# Antibody edits against a Blastopirellula histidine kinase domain

The target is a signal transduction histidine kinase dimerisation/phosphoacceptor domain-containing protein from Blastopirellula, and the binder is an antibody Fv. Every structure and every binding outcome below comes from a structure prediction model; none has been measured in an assay. Residues are numbered sequentially along each chain as shown.

Target sequence: MTADNGATSADAAARKEQLRQLGHDIKSYLGVVTMGFQALDGAKGDPEEFAELFGIIQEDGIKPLKQTVLDMVKLACEEE

Starting design: VH: EVQLVESGGGLVKPGGSLRLSCAASGFTFSSFAMSWVRQTPEKRLEWVATISDDGSDTYFPDSVQGRFTISRDNAKNSLYLQMNSLRAEDTAVYYCARVQEAGRFKYFDSWGQGTTVTVSS VL: DIVMTQTPLSLSVTPGQPASISCKSSQSLRKSFGVNFPNWYLQKPGQSPQLLIYLNELRESGVPDRFSGSGSGTDFTLKISRVEAEDVGVYYCLQGFQYPFTFGGGTKVEIK

The two are predicted to dock like this:
Amino acid sequence: MTADNGATSADAAARKEQLRQLGHDIKSYLGVVTMGFQALDGAKGDPEEFAELFGIIQEDGIKPLKQTVLDMVKLACEEE
Amino acid sequence: EVQLVESGGGLVKPGGSLRLSCAASGFTFSSFAMSWVRQTPEKRLEWVATISDDGSDTYFPDSVQGRFTISRDNAKNSLYLQMNSLRAEDTAVYYCARVQEAGRFKYFDSWGQGTTVTVSS
Amino acid sequence: DIVMTQTPLSLSVTPGQPASISCKSSQSLRKSFGVNFPNWYLQKPGQSPQLLIYLNELRESGVPDRFSGSGSGTDFTLKISRVEAEDVGVYYCLQGFQYPFTFGGGTKVEIK
């Protein structure tokens, strides 16, 4: 016997919006990583610019991408 | 879905003050930074102010620093712009905009319809 | 301040033909070479701006795939592969990396 029919409409809308935002965030952070690596190739002759771009890729791209993927998995695994 | 509705525009004399409001709905307002962006009569877009999601940080360009104040009331899903010492060059349509972030990269993914401010003698 | 320079100021395009709009930043961040990932907006007549492309090449939800962004360094391009009547309006680029956030001057697209 399931008891999820009483709250499904509002909860489904909220869950859909959360998933939509997380999907947007994943695309955004992946975009930073992808375009950051393209820019990194152009900076290979300048160690200071290279190091700064590398940091941007990690801090604004990879780290938040990992967290956003974990958040999406957590939301997807919630039973509500 | 996401709705942003500005109000409070009008005609005001130079040196005057005006307070703009933006009513937000269709999203968790307290989870997003918010901005004001204005469009001049020449159709140029200018960023005016940004406030963090909890209201703790505010940012302004030099052109309005010290004259404008941005605030929010997360319980009322409302954003405000207090404009003091208004000048003719502040004449514009003022848009409320929701800020999206990807690390330090920011952009405006939702805009209201705007409210018109005219500063004229 | 980073200045975003758009060219051309206006375009008159035959329906179904491609269009290309340039946005050039006055500087890459010297310490962050090539990371002024612009965002692109369309303002249709009588409407507020709407987001088309964010972070240089990502399409906002609901934006047709005939819109694409590309470029690197200081030179960025918005392309419309086949212009339609609904694409009429003024296009703006935005850099949102460094305060103050700055927009390009706009490019008006018309159908001839």

## VL F33L with VL F37S

Both edits fall in CDR-L1 of the starting design, which is the first current lead. F33 makes only marginal contact with target A39 and L53, while F37 rests against target M35. In this model, the pair appears to leave the binder no better or worse at binding the target, so the lead stays as it is. L33 now sits against target L53 and I56, and S37 still reaches M35. VH F105 also picks up M35, while VL N56 and E57 let go of it. Those gains and losses may simply offset each other.

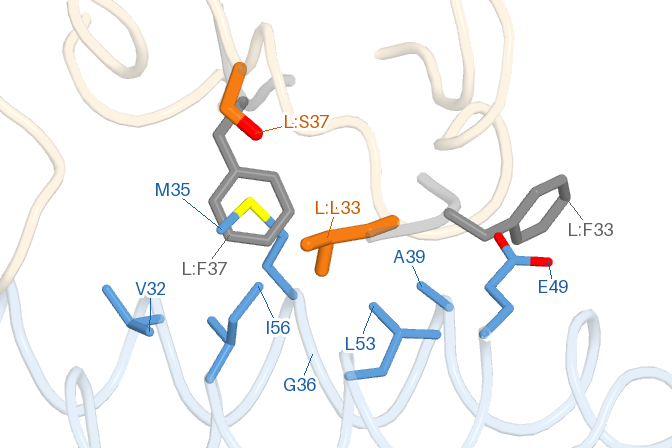
Close-up of VL F33L and F37S, with the old side chains in gray, the new ones in orange and target residues including M35, A39, L53 and I56 in blue. Throughout, dashed lines are the polar contacts of just the one model drawn; only those that persist from model to model count as bonds in the text.

## VH F105T

F105 lies in CDR-H3, where its aromatic ring packs against target V32. Threonine is smaller and more polar. What the F105T variant does to predicted binding, relative to the current lead, is essentially nothing, and the lead is unchanged. The model does not settle on a reliable placement for T105, so the contacts do not explain why losing the ring costs so little.

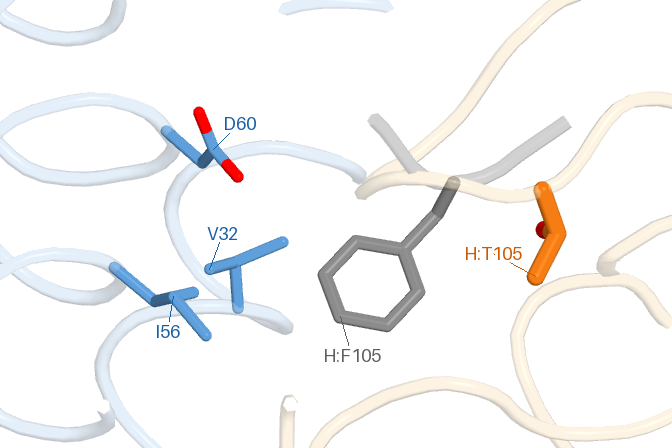
Close-up of VH F105T near target V32, I56 and D60.

## VL R30K with VL L55S

R30, in CDR-L1, forms a salt bridge with target E49. L55, in CDR-L2, packs against target S28. The first edit keeps the positive charge; the second trades a greasy side chain for a small polar one. A quick pass on R30K with L55S: the pair seems to hurt predicted binding, and the lead stays put. Neither new side chain is placed with confidence. Lost nonpolar contact at position 55 could be part of the cause, but this design cannot separate the two edits.

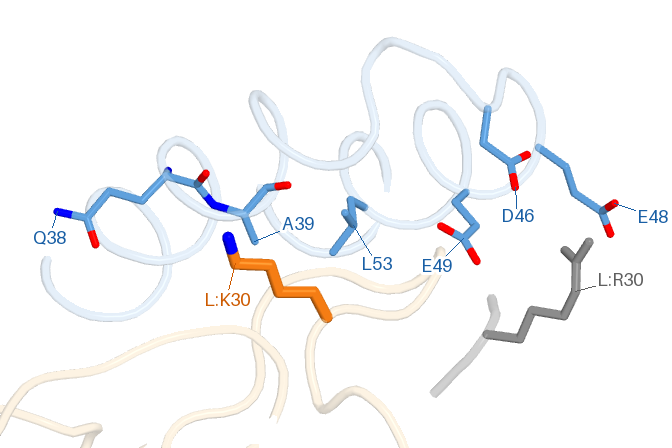
Close-up of VL R30K, laid onto the earlier design's pose, with target residues including D46, E48 and E49.

## VL R30K

Here the lysine goes in alone, again replacing the arginine that pairs with target E49. In summary, for R30K and predicted binding to the target, the direction is none; the lead stays. K30 holds no lasting contact with the target, though VL V35 now touches target I56. The R30 salt bridge therefore seems to contribute little. That shifts suspicion for the previous design's loss toward L55S, or toward the combination.

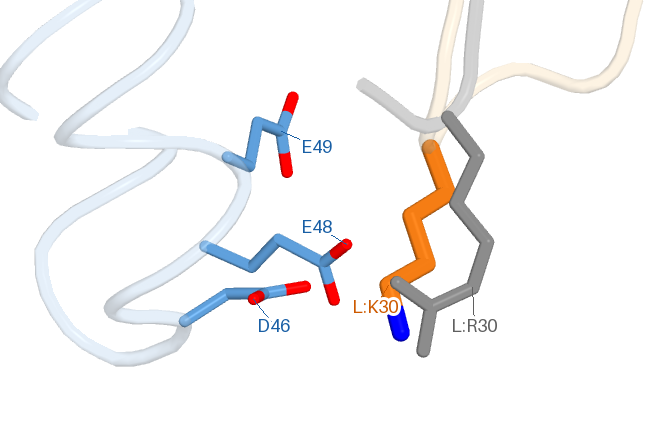
Close-up of VL R30K near target D46, E48 and E49.

## VL S32P with VL F37W

Both edits are in CDR-L1. S32 makes only slight contact with target E52, and F37 packs on target M35. Proline is nonpolar and more rigid than serine; tryptophan is a larger aromatic than phenylalanine. The predicted outcome of S32P with F37W is a strongly stabilized complex with the target, and this design becomes the current lead. P32 now packs on E52, L53 and I56, and W37 covers V32, M35 and G36. Nearby, VL K31 gains contact with E48 and E49, and the backbone of VL F33 hydrogen-bonds to E49. The added nonpolar contact likely helps, but the two edits share the credit.

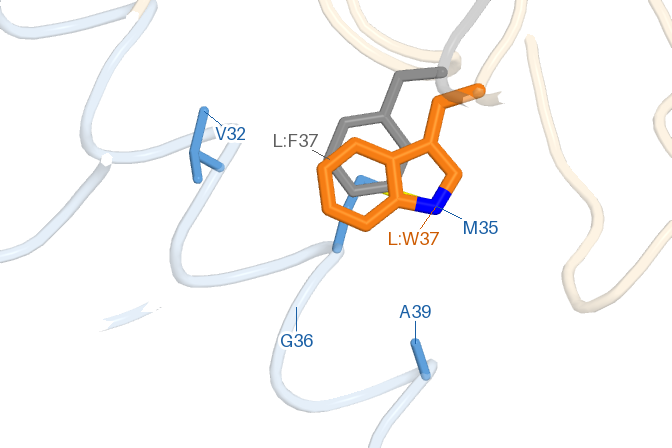
Close-up of VL F37W against target V32, M35, G36 and A39.

## VH Q100R with VL P32D

In CDR-H3, Q100 hydrogen-bonds to target Q21 and packs on H24. In CDR-L1, P32 packs on target E52, L53 and I56. One edit adds a positive charge, the other a negative one. Adding Q100R and P32D to the binder should make binding much weaker, so neither is kept. R100 does find partners, with a hydrogen bond to H24 and a salt bridge to D25. D32, however, holds no steady contact, K31 loses its packing on E48 and E49, and the backbone hydrogen bond from VL G34 to E49 disappears. An acid placed near target glutamates plausibly meets repulsion, though the effect of Q100R remains unresolved.

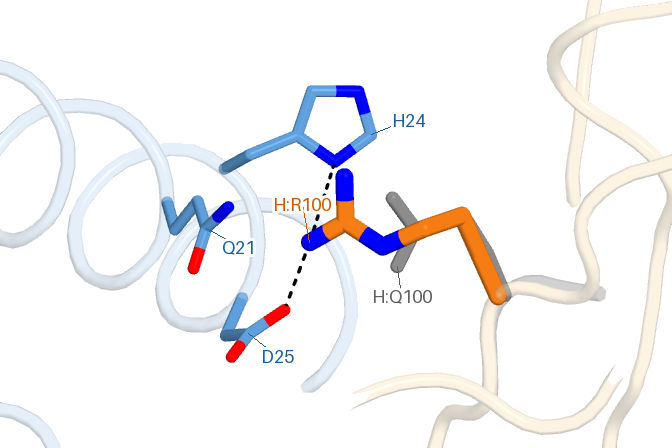
Close-up of VH Q100R near target Q21, H24 and D25.

## VL F33Y

F33 sits in CDR-L1, packing on target E49 while its backbone hydrogen-bonds to the same residue. Tyrosine keeps the ring and adds a hydroxyl. In this model, F33Y appears to leave the binder neither better nor worse at binding the target, and the lead carries on without it. Y33 keeps both the packing and the backbone hydrogen bond. The new hydroxyl finds no partner on the target, which fits the flat result.

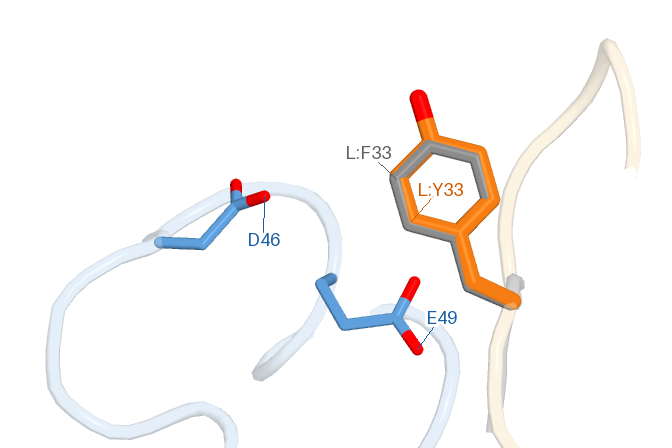
Close-up of VL F33Y near target D46 and E49.

## VH Y107F with VL Y54D

These two tyrosines come from different chains but meet the same part of the target. Y107, in CDR-H3, hydrogen-bonds to target H24 and S28 and packs on H24. Y54, a framework residue bordering CDR-L2, packs on H24 and S28. Y107F removes a hydroxyl, and Y54D swaps a ring for a negative charge. What this double variant does to predicted binding, relative to the current lead, is reduce it severely; the lead holds. Neither new side chain gets a trustworthy position. Losing polar and aromatic contact from one shared patch is a reasonable explanation, but the blame cannot be divided.

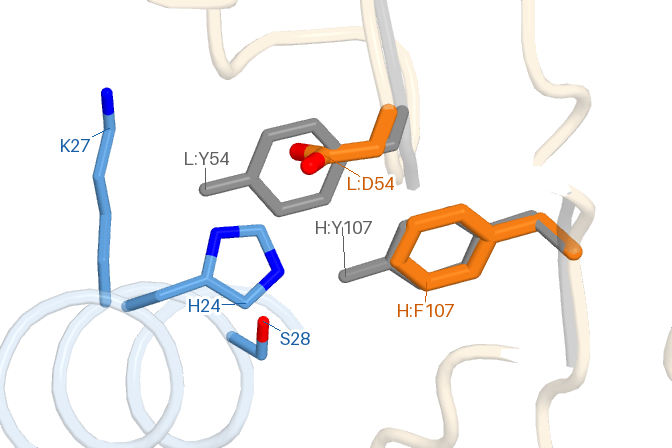
Close-up of VL Y54D and VH Y107F, laid onto the earlier design's pose, near target H24, K27 and S28.

## VL K31R with VL F33R

K31, in CDR-L1, has a salt bridge with target D46 and packs on D46, E48 and E49. F33, two residues along, packs on E49 and also holds it through a backbone hydrogen bond. Both edits install arginine beside an acidic stretch of the target. A quick pass on K31R with F33R: the pair seems to help predicted binding, and it becomes the current lead. R31 now forms salt bridges with D46, E48 and E49 and also packs on E52. R33 keeps the backbone hydrogen bond but gives up the packing. Extra charge pairing through R31 probably matters most, although the edits were not tested apart.

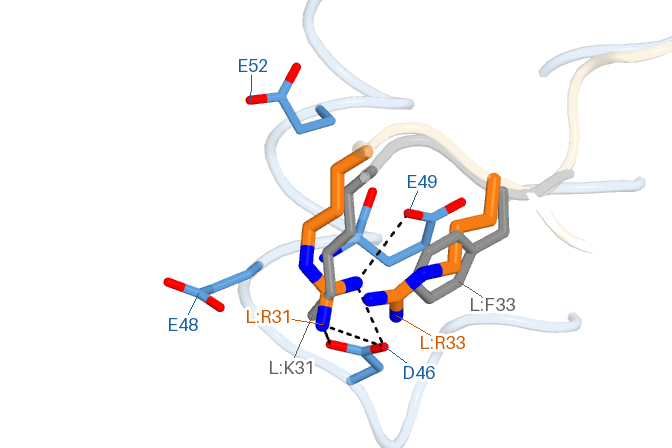
Close-up of VL K31R and F33R near target D46, E48, E49 and E52.

## VH F32W with VH G103M

F32, in CDR-H1, packs on target Q21. G103, in CDR-H3, only grazes target Y29 and D60. Both edits add bulk. In summary, for F32W with G103M and predicted binding to the target, the direction is steeply downward, and the lead remains. W32 makes only slight contact with E17 and Q21, whereas M103 packs on V32 and D60. Meanwhile VH A102 loses S28 and Y29, and the backbone of VH R104 loses its hydrogen bond to D60. The larger side chains may disturb their neighbors, but which edit is responsible is unclear.

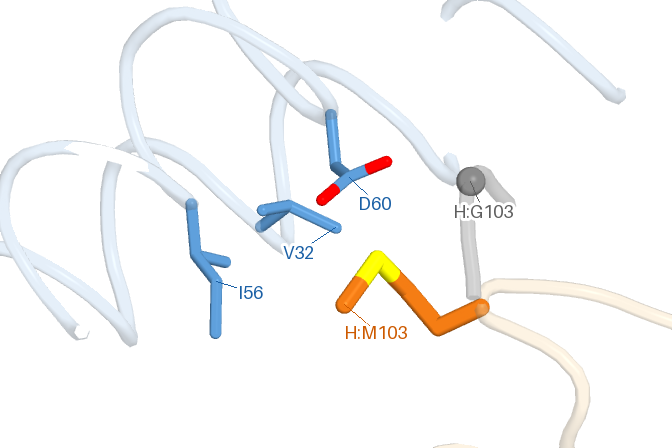
Close-up of VH G103M near target V32, I56 and D60.

## VL Y54R

Y54 packs on target H24, K27 and S28. Arginine replaces its ring with a long, positively charged side chain rich in hydrogen-bonding groups. The predicted outcome of Y54R is a more stable complex with the target, so R54 is carried forward in a new current lead. Its side chain hydrogen-bonds to the backbone of H24 and to the side chains of H24 and S28, while still packing on H24. The contact with K27 is gone, as are those from VH F32 to Q21 and VH A102 to S28. The new polar contacts likely outweigh these losses.

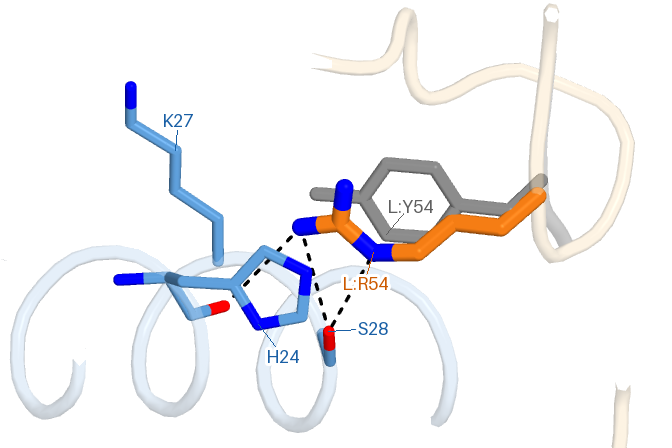
Close-up of VL Y54R near target H24, K27 and S28.

## VL P32H

P32 packs on target E52 and I56. Histidine is larger and polar. Adding P32H to the binder should make binding much weaker, and the lead keeps its proline. H32 still packs on I56 but no longer on E52. Next door, R31 loses its salt bridge with D46, and the backbone of G34 loses its hydrogen bond to E49. The site seems to favor a compact, nonpolar residue.

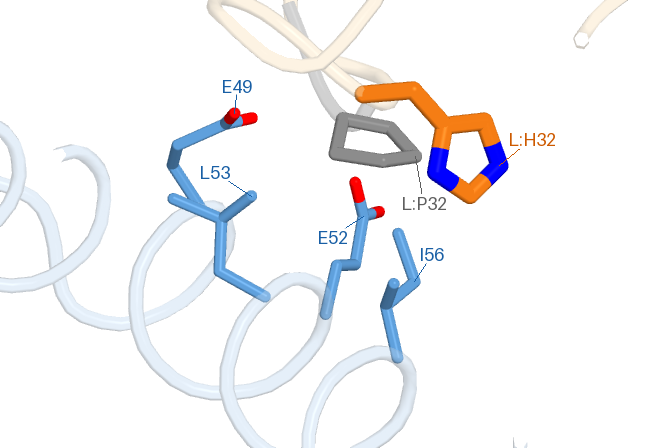
Close-up of VL P32H near target E49, E52, L53 and I56.

## VL P32S

This edit restores the starting design's serine at the same position, replacing the proline that packs on target E52 and I56. In this model, P32S appears to leave the binder much worse at binding the target, and proline stays in the lead. S32 gains a hydrogen bond to E52 and still packs on it, but loses I56. R31 also gives up its packing on E48 and E49, and the backbone of R33 its hydrogen bond to E49. One new polar contact apparently does not make up for the lost nonpolar one and the changes beside it.

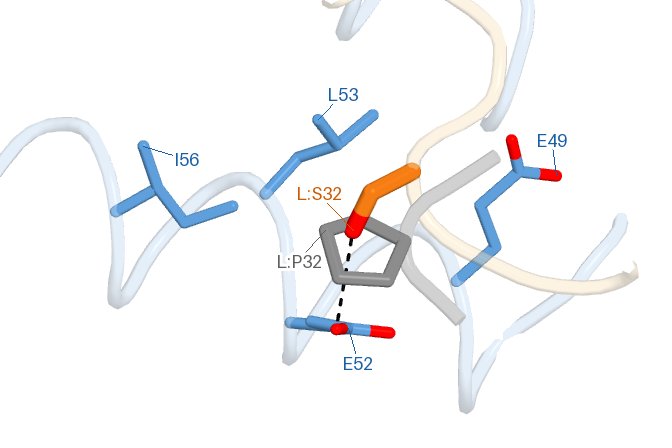
Close-up of VL P32S near target E49, E52, L53 and I56.

## VL R31Y

R31 forms salt bridges with target D46, E48 and E49 and packs on both glutamates. Tyrosine offers a ring but no positive charge. What the R31Y variant does to predicted binding, relative to the current lead, is reduce it, and the arginine is retained. Y31 makes only glancing contact with E52. The hydrogen bond from the G34 backbone to E49 also goes, along with the V35 contact to I56. Losing the charge opposite three acids is the likeliest reason.

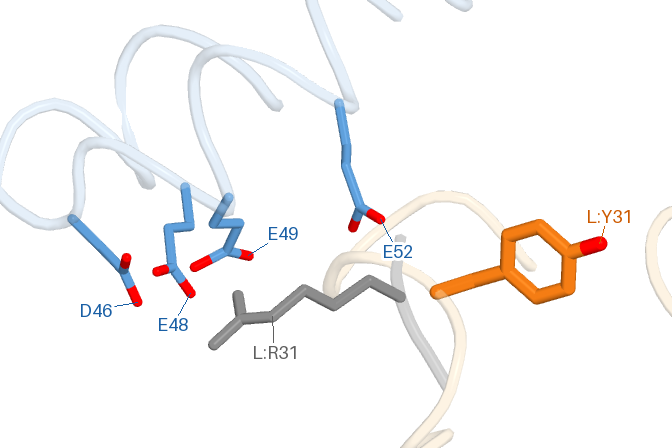
Close-up of VL R31Y near target D46, E48, E49 and E52.

## VL R31H with VL R54D

This design changes both arginines: R31, paired with target D46, E48 and E49, and R54, hydrogen-bonded to H24 and S28. Histidine is usually mostly neutral near physiological pH, and aspartate is negative. A quick pass on R31H with R54D: the pair seems to hurt predicted binding badly, and the lead is unchanged. The model cannot place either new side chain reliably. Losing positive charge at both sites is a plausible cause, with the share of each unknown.

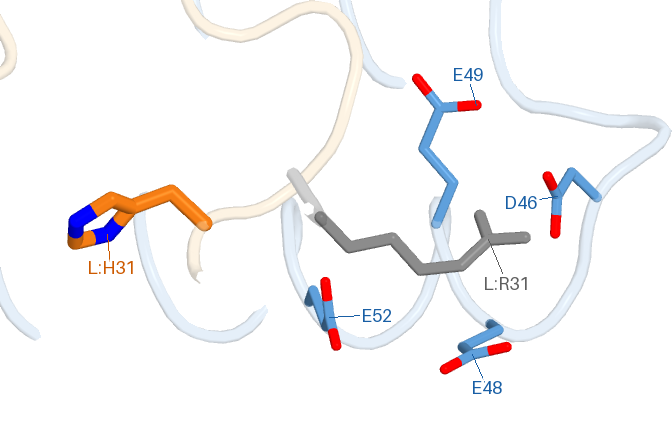
Close-up of VL R31H near target D46, E48, E49 and E52.

## VH Y107W

In the current lead, Y107 makes only light contact with target H24 and S28. Tryptophan is bulkier, still aromatic, and lacks the hydroxyl. In summary, for Y107W and predicted binding to the target, the direction is upward, and W107 joins the current lead. Its own contacts with H24 and S28 remain light. Elsewhere, VH F32 again packs on Q21 and VH Q100 hydrogen-bonds to it, while VL R54 loses its hydrogen bond to the H24 side chain. VH R98 also comes near R20, a like charge that should not help. The contacts do not clearly explain the gain.

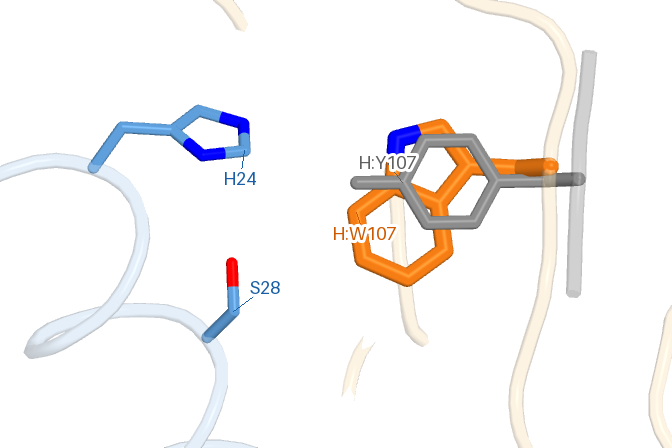
Close-up of VH Y107W near target H24 and S28.

## The best design

The last lead is the best design overall, and it is predicted to bind far better than the starting design. It carries VL K31R, S32P, F33R, F37W and Y54R, together with VH Y107W.

Final design: VH: EVQLVESGGGLVKPGGSLRLSCAASGFTFSSFAMSWVRQTPEKRLEWVATISDDGSDTYFPDSVQGRFTISRDNAKNSLYLQMNSLRAEDTAVYYCARVQEAGRFKWFDSWGQGTTVTVSS VL: DIVMTQTPLSLSVTPGQPASISCKSSQSLRRPRGVNWPNWYLQKPGQSPQLLIRLNELRESGVPDRFSGSGSGTDFTLKISRVEAEDVGVYYCLQGFQYPFTFGGGTKVEIK

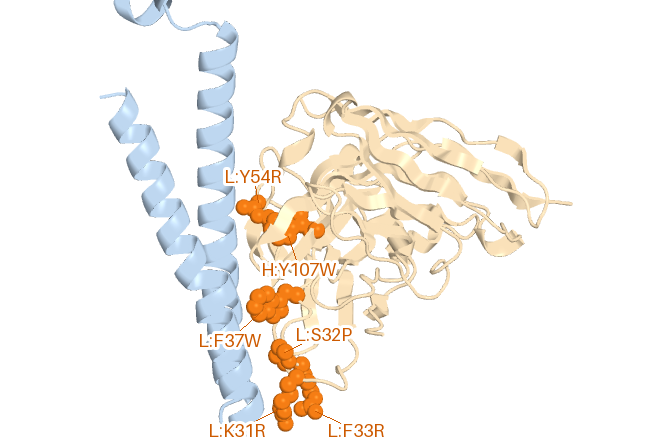
The whole final complex, with the target in pale blue, the binder in pale orange and the side chains that differ from the start as orange spheres.

## What this target wants from a binder

The predictions favor a positive charge at VL 31, facing the target's acidic D46, E48, E49 and E52. Arginine there outperforms tyrosine, and its advantage over lysine was seen only alongside F33R. Position 33 itself looks tolerant: tyrosine changes nothing, and its backbone can hold E49 whichever side chain is present.

VL 32 wants proline, nonpolar and compact, against E52 and I56. Serine and histidine each cost a great deal on their own, and aspartate fares badly in a pair. Tryptophan at VL 37 covers V32, M35 and G36, but it arrived with proline, so its own value is unproven.

Around H24 and S28, arginine at VL 54 improves on tyrosine. Aspartate there appears only in two heavily weakened pairs, so it is best avoided, with some doubt. Tryptophan suits VH 107, for reasons the contacts leave open.

Not every contact matters equally. VL R30 tolerates lysine and VH F105 tolerates threonine, despite the contacts they lose. VL L55 is probably better left nonpolar. Added bulk at VH 32 and 103 deserves caution, though those edits were only tested together. VH R104, which pairs with D60 in the final model, was never varied, so its importance remains a guess.